Reading the interface of a minibinder against an ATPase

The starting design is a 67-residue helical minibinder that rests its first and third helices on an ATPase from Pseudomonadota, possibly a single domain of that protein. All structures and effects described here come from computational predictions judged at the interface, and none is measured.

Target sequence: MGATHDDRQILIETAIAAPVETVWRALREREQLRNWFGWDAETLADEIDFIFFEHAQADEAAHLLQFGEWEGVSDAIALSDDGAETTVIVARRGPDVDWSGAYQDVPEGWVTFIQQLRLLLDRHPGAERRTLYLSGAAKAGGAQPREALGLVQLAAKPDGAEYSIGLPTGETISGLVWHRTHFQLGLNVTEWGDGLLVVSDMGVADTRPNGGGSALLTTFGLDDAAFDELAARWRAWWDTNYTPFG

Starting binder: MEFYSFLSALFKSYKLSRKKKKDDVDDDDEIENELFEAADEARENGDEEKFFELAKKLFNYLNKKKK

Co-folded model of the target and the binder:
Amino acid sequence: MGATHDDRQILIETAIAAPVETVWRALREREQLRNWFGWDAETLADEIDFIFFEHAQADEAAHLLQFGEWEGVSDAIALSDDGAETTVIVARRGPDVDWSGAYQDVPEGWVTFIQQLRLLLDRHPGAERRTLYLSGAAKAGGAQPREALGLVQLAAKPDGAEYSIGLPTGETISGLVWHRTHFQLGLNVTEWGDGLLVVSDMGVADTRPNGGGSALLTTFGLDDAAFDELAARWRAWWDTNYTPFG
Amino acid sequence: MEFYSFLSALFKSYKLSRKKKKDDVDDDDEIENELFEAADEARENGDEEKFFELAKKLFNYLNKKKK
Repeated sequence: MGATHDDRQILIETAIAAPVETVWRALREREQLRNWFGWDAETLADEIDFIFFEHAQADEAAHLLQFGEWEGVSDAIALSDDGAETTVIVARRGPDVDWSGAYQDVPEGWVTFIQQLRLLLDRHPGAERRTLYLSGAAKAGGAQPREALGLVQLAAKPDGAEYSIGLPTGETISGLVWHRTHFQLGLNVTEWGDGLLVVSDMGVADTRPNGGGSALLTTFGLDDAAFDELAARWRAWWDTNYTPFG
Repeated sequence: MEFYSFLSALFKSYKLSRKKKKDDVDDDDEIENELFEAADEARENGDEEKFFELAKKLFNYLNKKKK
């Protein structure tokens, strides 16, 4: 019982304002998964099939989704029924060597994706998203994305606090601070159809000798012209500040 | 080479683990080696669809080896 979980690492634990069966369907239906897991890409449906179906085991009674084990590491999503709310836990088992202090793609990705799920179910049940994902290495003398976007001034605001801020992309955004980790900041964005901006600082690595990071934009209900204009502004700003990973 | 996905993150972790084992004895699985190198080449070339197909084959093969 307790001893088999001594090496378990909790990657995220959060409450979603939906009944447990509603959250469970969002983990098990391809149509829902496309609206919170990862971001829009030609390979997204393929990736969902591989990870959530081909190499996952679902325990419907326990509301436990166990993902495949790769190199001794396995992740699972467990749901706890708290009445009108559901607690979602993503846990990792396996070797926990030396990456706990640095940015790690999969742990931070689960945080981002589960926070996208929370936004979907809290604010947009049944809706379809449109997303933009930008990533890259900082240029020499450049800043990581949270600083480059001027978001460091939001560091003192707690989760759930209102914010309003002008961005160097040329827009003003507002909403609630959605979530944060040591590496990422999530902002609900009312101007994007009550969407989400997640900005991640990834630090220095071989592929990004001056640091780097990502910005993931999630929108709802924008028409094509509005979305295309948003994407163009962000791509233009991003490409001025970041280059592809080396 | 510019795409990030859950599968590519898993592949990056596998590549690092493989490099650590390079000096260990008896990791001469030709099928695993060929799949890894093909997937890594597709990744370096930015061929996302080819990378996904080869990475899936590699991970399916690795899973079969565990029985």

On the binder's first helix, Phe6 sits among the target's Phe37, Ile51, Val106, Trp110 and Phe113, while Leu10 meets Trp70 and Val106. The third helix runs past the target's Thr43, Phe50 and His55, and acidic target residues such as Glu47, Glu71 and Asp105 border the site. Each variant is compared with the best design so far, called the parent sequence. Edited residues always belong to the binder, and the partners named for them belong to the target.

1. What does Phe6Gln/Leu7Asn do, given that Phe6 fills the hydrophobic pocket, Leu7 lies against Phe50, and both backbones hydrogen-bond to Glu47? Predicted affinity decreases sharply, and the parent sequence stays. No reliable binding pose emerges. Polar amides are probably poor substitutes on this greasy surface, though the two edits cannot be judged separately.

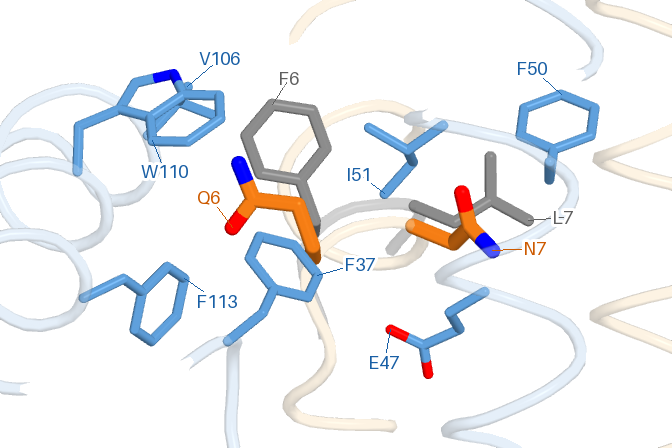
Phe6Gln/Leu7Asn is shown with the target's Phe37, Phe50, Ile51 and Trp110, with old side chains in gray, new ones in orange and target residues in blue. These views use one predicted model apiece and draw its polar contacts as dashes; the description keeps to bonds found in a majority of the models.

2. Ala9, on the first helix, touches the target's Asp105, so how does Ala9Leu fare? It underperforms in silico and is set aside. Leucine still meets Asp105, while binder Ser5 gains a hydrogen bond to Glu47 and binder Glu2 loses one to the Phe245 backbone. Extra hydrophobic bulk beside a carboxylate may offer little in this setting.

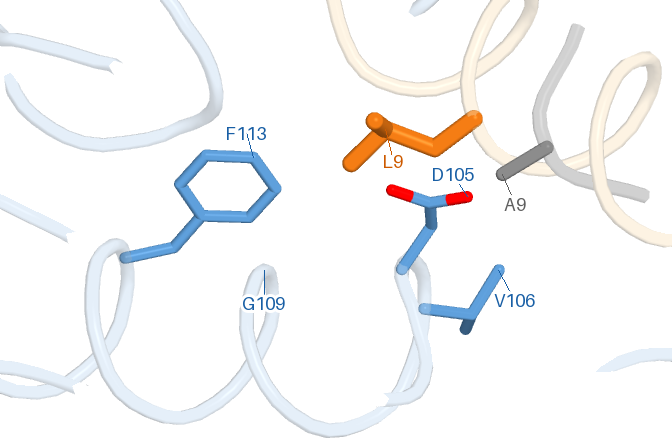
Ala9Leu is shown with the target's Asp105, Val106, Gly109 and Phe113.

3. Does Leu16Lys matter, when Leu16 on the first helix has no steady contact with the target? The edit is predicted to stabilize the complex and enters the parent sequence. Lysine finds no steady partner either, and the Glu2 bond to Phe245 disappears, so the contacts do not explain the gain. A positive charge may simply suit an exposed position near an acidic target.

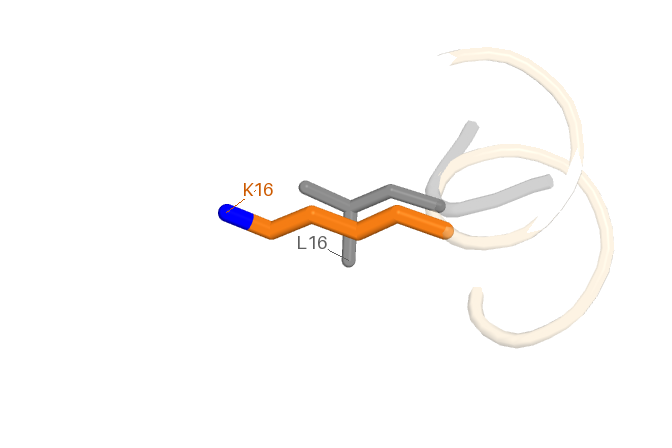
Leu16Lys is shown with no target residue close enough to draw.

4. Leu10 on the first helix and Asn63 on the third both lean on the target's Trp70 in the parent sequence. What follows from Leu10Ile/Asn63Ala? The prediction is essentially unchanged, and neither edit is kept. Isoleucine preserves the Trp70 contact, while alanine only grazes His55. Binder Glu2 gains a salt bridge to Arg208 as binder Tyr4 leaves Trp39 and Tyr133, so gains and losses may cancel.

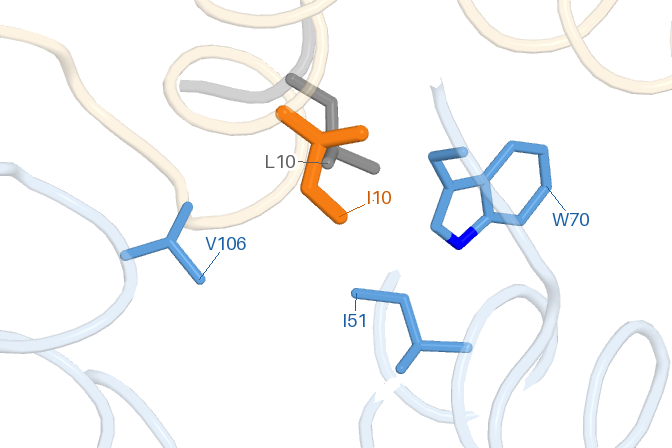
Leu10Ile is shown with the target's Ile51, Trp70 and Val106.

5. What happens with Asn60Gly, at a third-helix position that hydrogen-bonds to the target's His55? This variant comes out far behind in the prediction and is dropped. Glycine scarcely reaches Phe50 or His55, and although binder Asn63 takes up a bond to His55, it leaves Trp70. Losing the original bond probably matters, and glycine's flexibility may also weaken the helix.

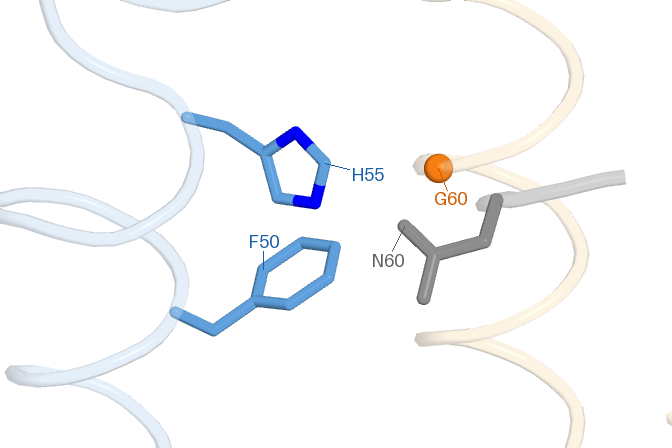
Asn60Gly is shown with the target's Phe50 and His55.

6. Leu7 rests on the target's Phe50, and Glu48 on the third helix hydrogen-bonds to Thr43. How does Leu7Phe/Glu48Ser compare? It is expected to hurt, so the parent sequence stands. Phenylalanine keeps the backbone bond to Glu47 and spreads across Glu47, Phe50 and Ile51, but serine has no steady partner. Either the lost Thr43 bond or an awkward fit of the larger ring could be responsible.

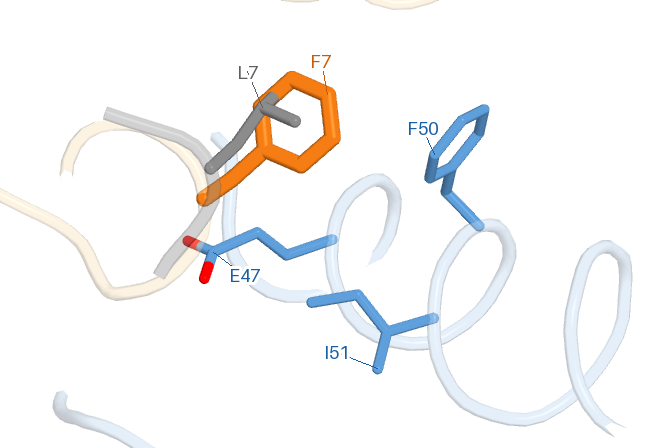
Leu7Phe is shown with the target's Glu47, Phe50 and Ile51.

7. What comes of Asn60Gln/Lys66Asn, where Asn60 bonds to His55 and Lys66, near the binder's end, bonds to the Glu69 backbone? The pair is predicted to destabilize the complex and is not retained. Glutamine lies against Phe50 without bonding to His55, and Asn66 only brushes Glu69. The longer amide may be misplaced for His55, although the edit at 66 could share the blame.

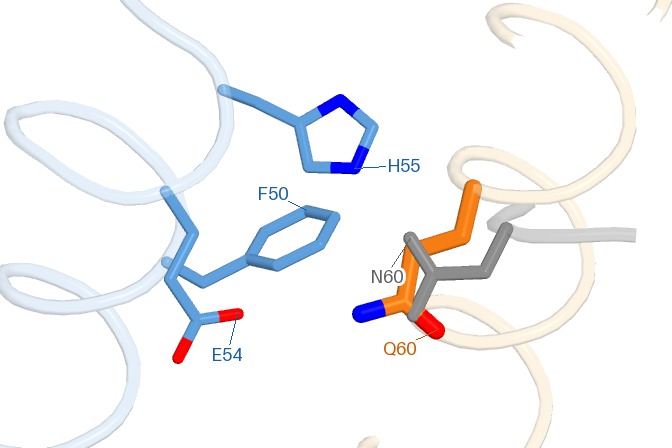
Asn60Gln is shown with the target's Phe50, Glu54 and His55.

8. Tyr14 on the first helix contacts the target's Glu71, and Lys56 on the third lies across Phe50. What is the effect of Tyr14Lys/Lys56Glu? Predicted affinity decreases greatly, leaving the parent sequence in place. The model cannot settle on a pose. One plausible cause is a new negative charge near the target's Asp46 and Glu54, but losing the tyrosine ring may also count.

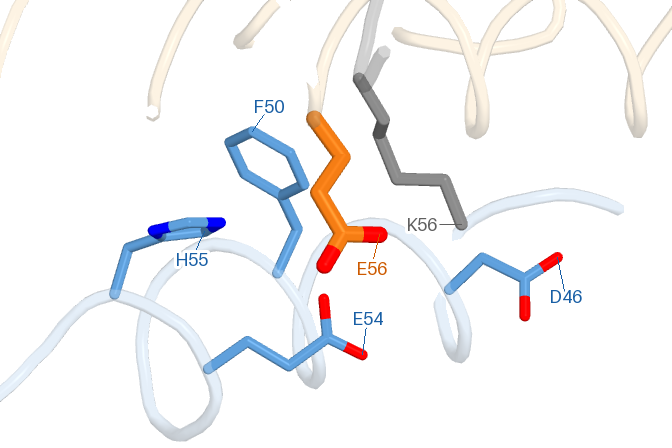
Lys56Glu is shown with the target's Asp46, Phe50, Glu54 and His55.

9. In the parent sequence, Glu2 touches Phe245, Leu7 touches Phe50, Ser13 grazes Glu71, and Phe52 covers Thr43, Asp46 and Glu47. How does Glu2Trp/Leu7Asn/Ser13Arg/Phe52Arg perform? It underperforms badly in silico and is discarded. There is no dependable pose from which to read contacts. Leu7Asn again accompanies a collapse, which suggests that position 7 needs a nonpolar side chain, without isolating it.

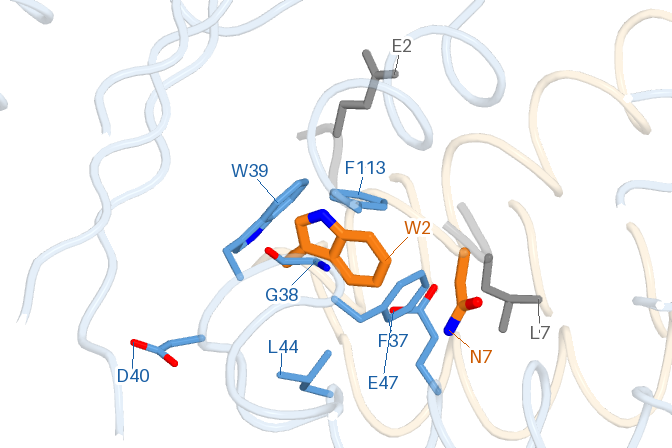
Glu2Trp and Leu7Asn are overlaid on the parent's pose, with the target's Phe37, Trp39, Glu47 and Phe113.

10. Tyr4, in the binder's opening loop, packs against Trp39, Asp105 and Tyr133, while Glu49 on the third helix has no steady partner. Where does Tyr4Asn/Glu49Asp land? It comes out behind in the prediction, and both edits are left out. Asn4 still touches Trp39 and Tyr133 and forms hydrogen bonds with Trp39 and Ser135, but Asp49 sits near the target's Glu42. That repulsion, or the cost of burying a polar amide, may outweigh the new bonds.

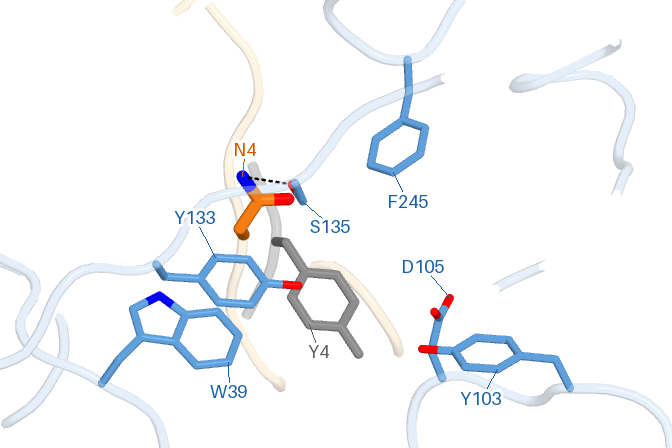
Tyr4Asn is shown with the target's Trp39, Asp105, Tyr133 and Ser135.

11. What does Asn63Ile/Lys66Ala change, with Asn63 against Trp70 and Lys66 bonded to the Glu69 backbone? Predicted affinity increases, and both edits carry forward. Isoleucine packs against His55 and Gly68, and alanine against Glu69. Elsewhere, binder Tyr14 reaches Trp70 and binder Lys21 pairs with Glu71. Nonpolar side chains may seat the end of the third helix better, though neither edit is tested alone.

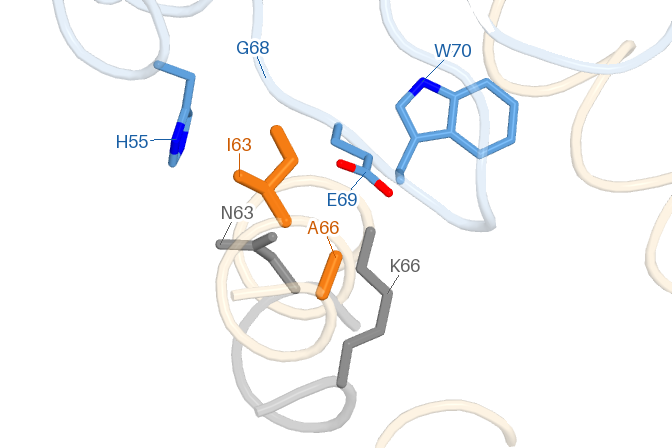
Asn63Ile/Lys66Ala is shown with the target's His55, Gly68, Glu69 and Trp70.

12. Glu2 now touches Phe245, Ala9 touches Asp105, Leu10 meets Trp70 and Val106, and Ser13 just reaches Trp70. What results from Glu2Gln/Ala9Leu/Leu10Met/Ser13Glu? The combination outperforms in silico and becomes the parent sequence. Gln2 has no steady partner, while Leu9 and Met10 keep their predecessors' contacts. Glu13 packs against Trp70 and Val106, forms a salt bridge with Arg92 and hydrogen-bonds to the Val106 backbone. That makes it the likeliest contributor, although unproven. Leu9, unfavorable by itself earlier, may be merely tolerated here.

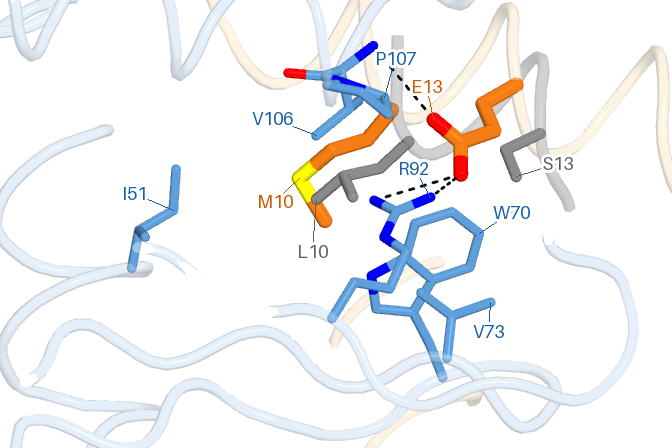
Ser13Glu and Leu10Met are shown with the target's Trp70, Arg92 and Val106.

13. At the start of the first helix, Ser5 hydrogen-bonds to the target's Glu47 and Leu7 contacts Phe50. How does Ser5Glu/Leu7Met fare? It is predicted to destabilize the complex severely and goes no further. No trustworthy pose is found. Replacing a hydrogen-bond donor with a carboxylate beside Glu47 would plausibly cause repulsion, though methionine at 7 cannot be cleared.

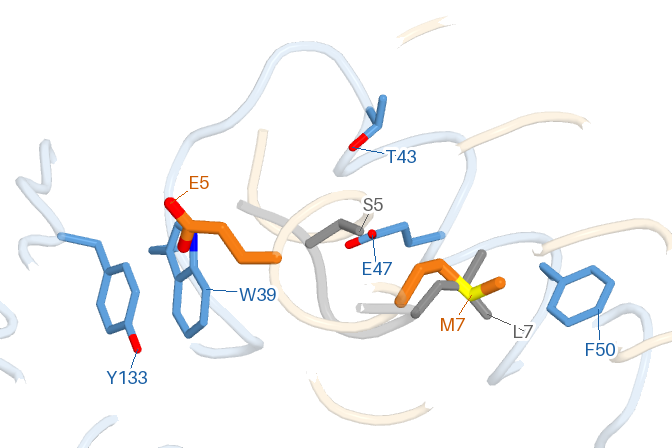
Ser5Glu/Leu7Met is overlaid on the parent's pose, with the target's Trp39, Glu47 and Phe50.

14. Tyr4 contacts Trp39 and Tyr133, Ser5 bonds to Glu47, and Phe6 occupies the hydrophobic pocket. What about Tyr4Pro/Ser5Ala/Phe6Met? These edits are expected to help and are carried forward together. Methionine meets the same pocket residues as phenylalanine, and Ala5 tucks against Gly38 and Trp39 while its backbone bonds to Glu47. Pro4 makes only glancing contact, but binder Phe3 gains a backbone bond to Trp39. Proline may organize the start of the helix while the flexible methionine adapts to the pocket.

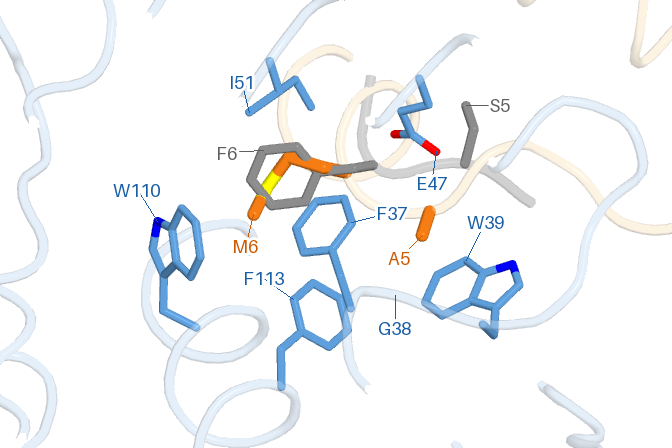
Phe6Met and Ser5Ala are shown with the target's Phe37, Gly38, Trp39, Glu47 and Trp110.

15. Glu13 pairs with Arg92, Lys16 by now pairs with Asp105, Phe52 covers Thr43, Asp46 and Glu47, and Asn60 bonds to His55. What does Glu13Asp/Lys16Met/Phe52Tyr/Asn60Met do? The variant falls far behind in the prediction, and the parent sequence holds. The shorter Asp13 loses Arg92 and Trp70 and lies near the like-charged Asp105. Met16 gives up its salt bridge, and Met60 touches Phe50 without bonding to His55. Tyr52 adds a bond to the Asp46 backbone, apparently too little to offset these losses.

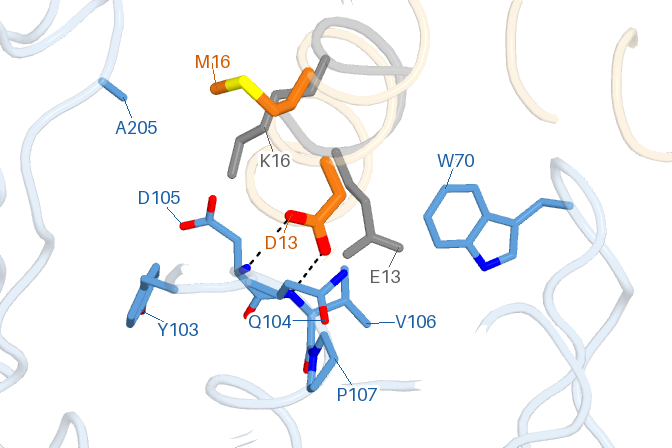
Glu13Asp and Lys16Met are shown with the target's Trp70, Asp105, Val106 and Ala205.

The best design overall is variant 14, which carries Glu2Gln/Tyr4Pro/Ser5Ala/Phe6Met/Ala9Leu/Leu10Met/Ser13Glu/Leu16Lys/Asn63Ile/Lys66Ala. It comes out far ahead of the start in the prediction, with a confidently modelled interface.

Final binder: MQFPAMLSLMFKEYKKSRKKKKDDVDDDDEIENELFEAADEARENGDEEKFFELAKKLFNYLIKKAK

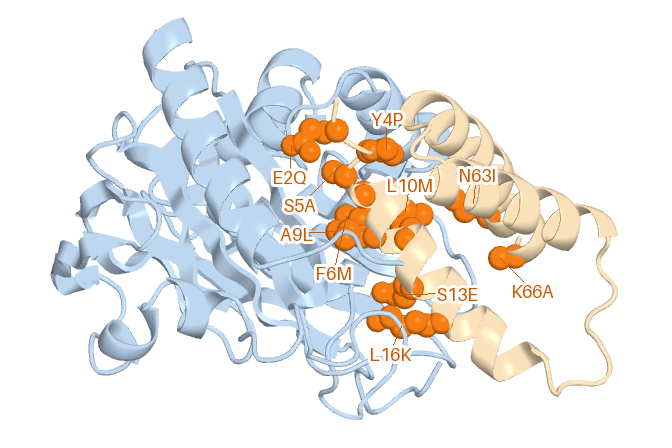
The final complex is shown with the target in pale blue, the binder in pale orange and side chains that differ from the start as orange spheres.

For this target, the predictions favor a hydrophobic face on the binder's first helix. That means methionine or phenylalanine at 6 for the pocket around the target's Trp110, leucine at 7 against Phe50, and an aliphatic side chain at 10 against Trp70. A small, uncharged residue suits position 5 beside Glu47. Glutamate at 13 is long enough to reach Arg92, and lysine at 16 can pair with Asp105. On the third helix, the favored design keeps Phe52, Lys56 and Phe59 against the target, Asn60 bonded to His55, and nonpolar residues at 63 and 66. The predictions argue against polar amides at 6 and 7, acids at 5 or 56 near the target's own carboxylates, and giving up the His55 bond at 60. Most of these preferences rest on combined edits, and the clearest single-edit evidence supports Lys16 over leucine and Asn60 over glycine.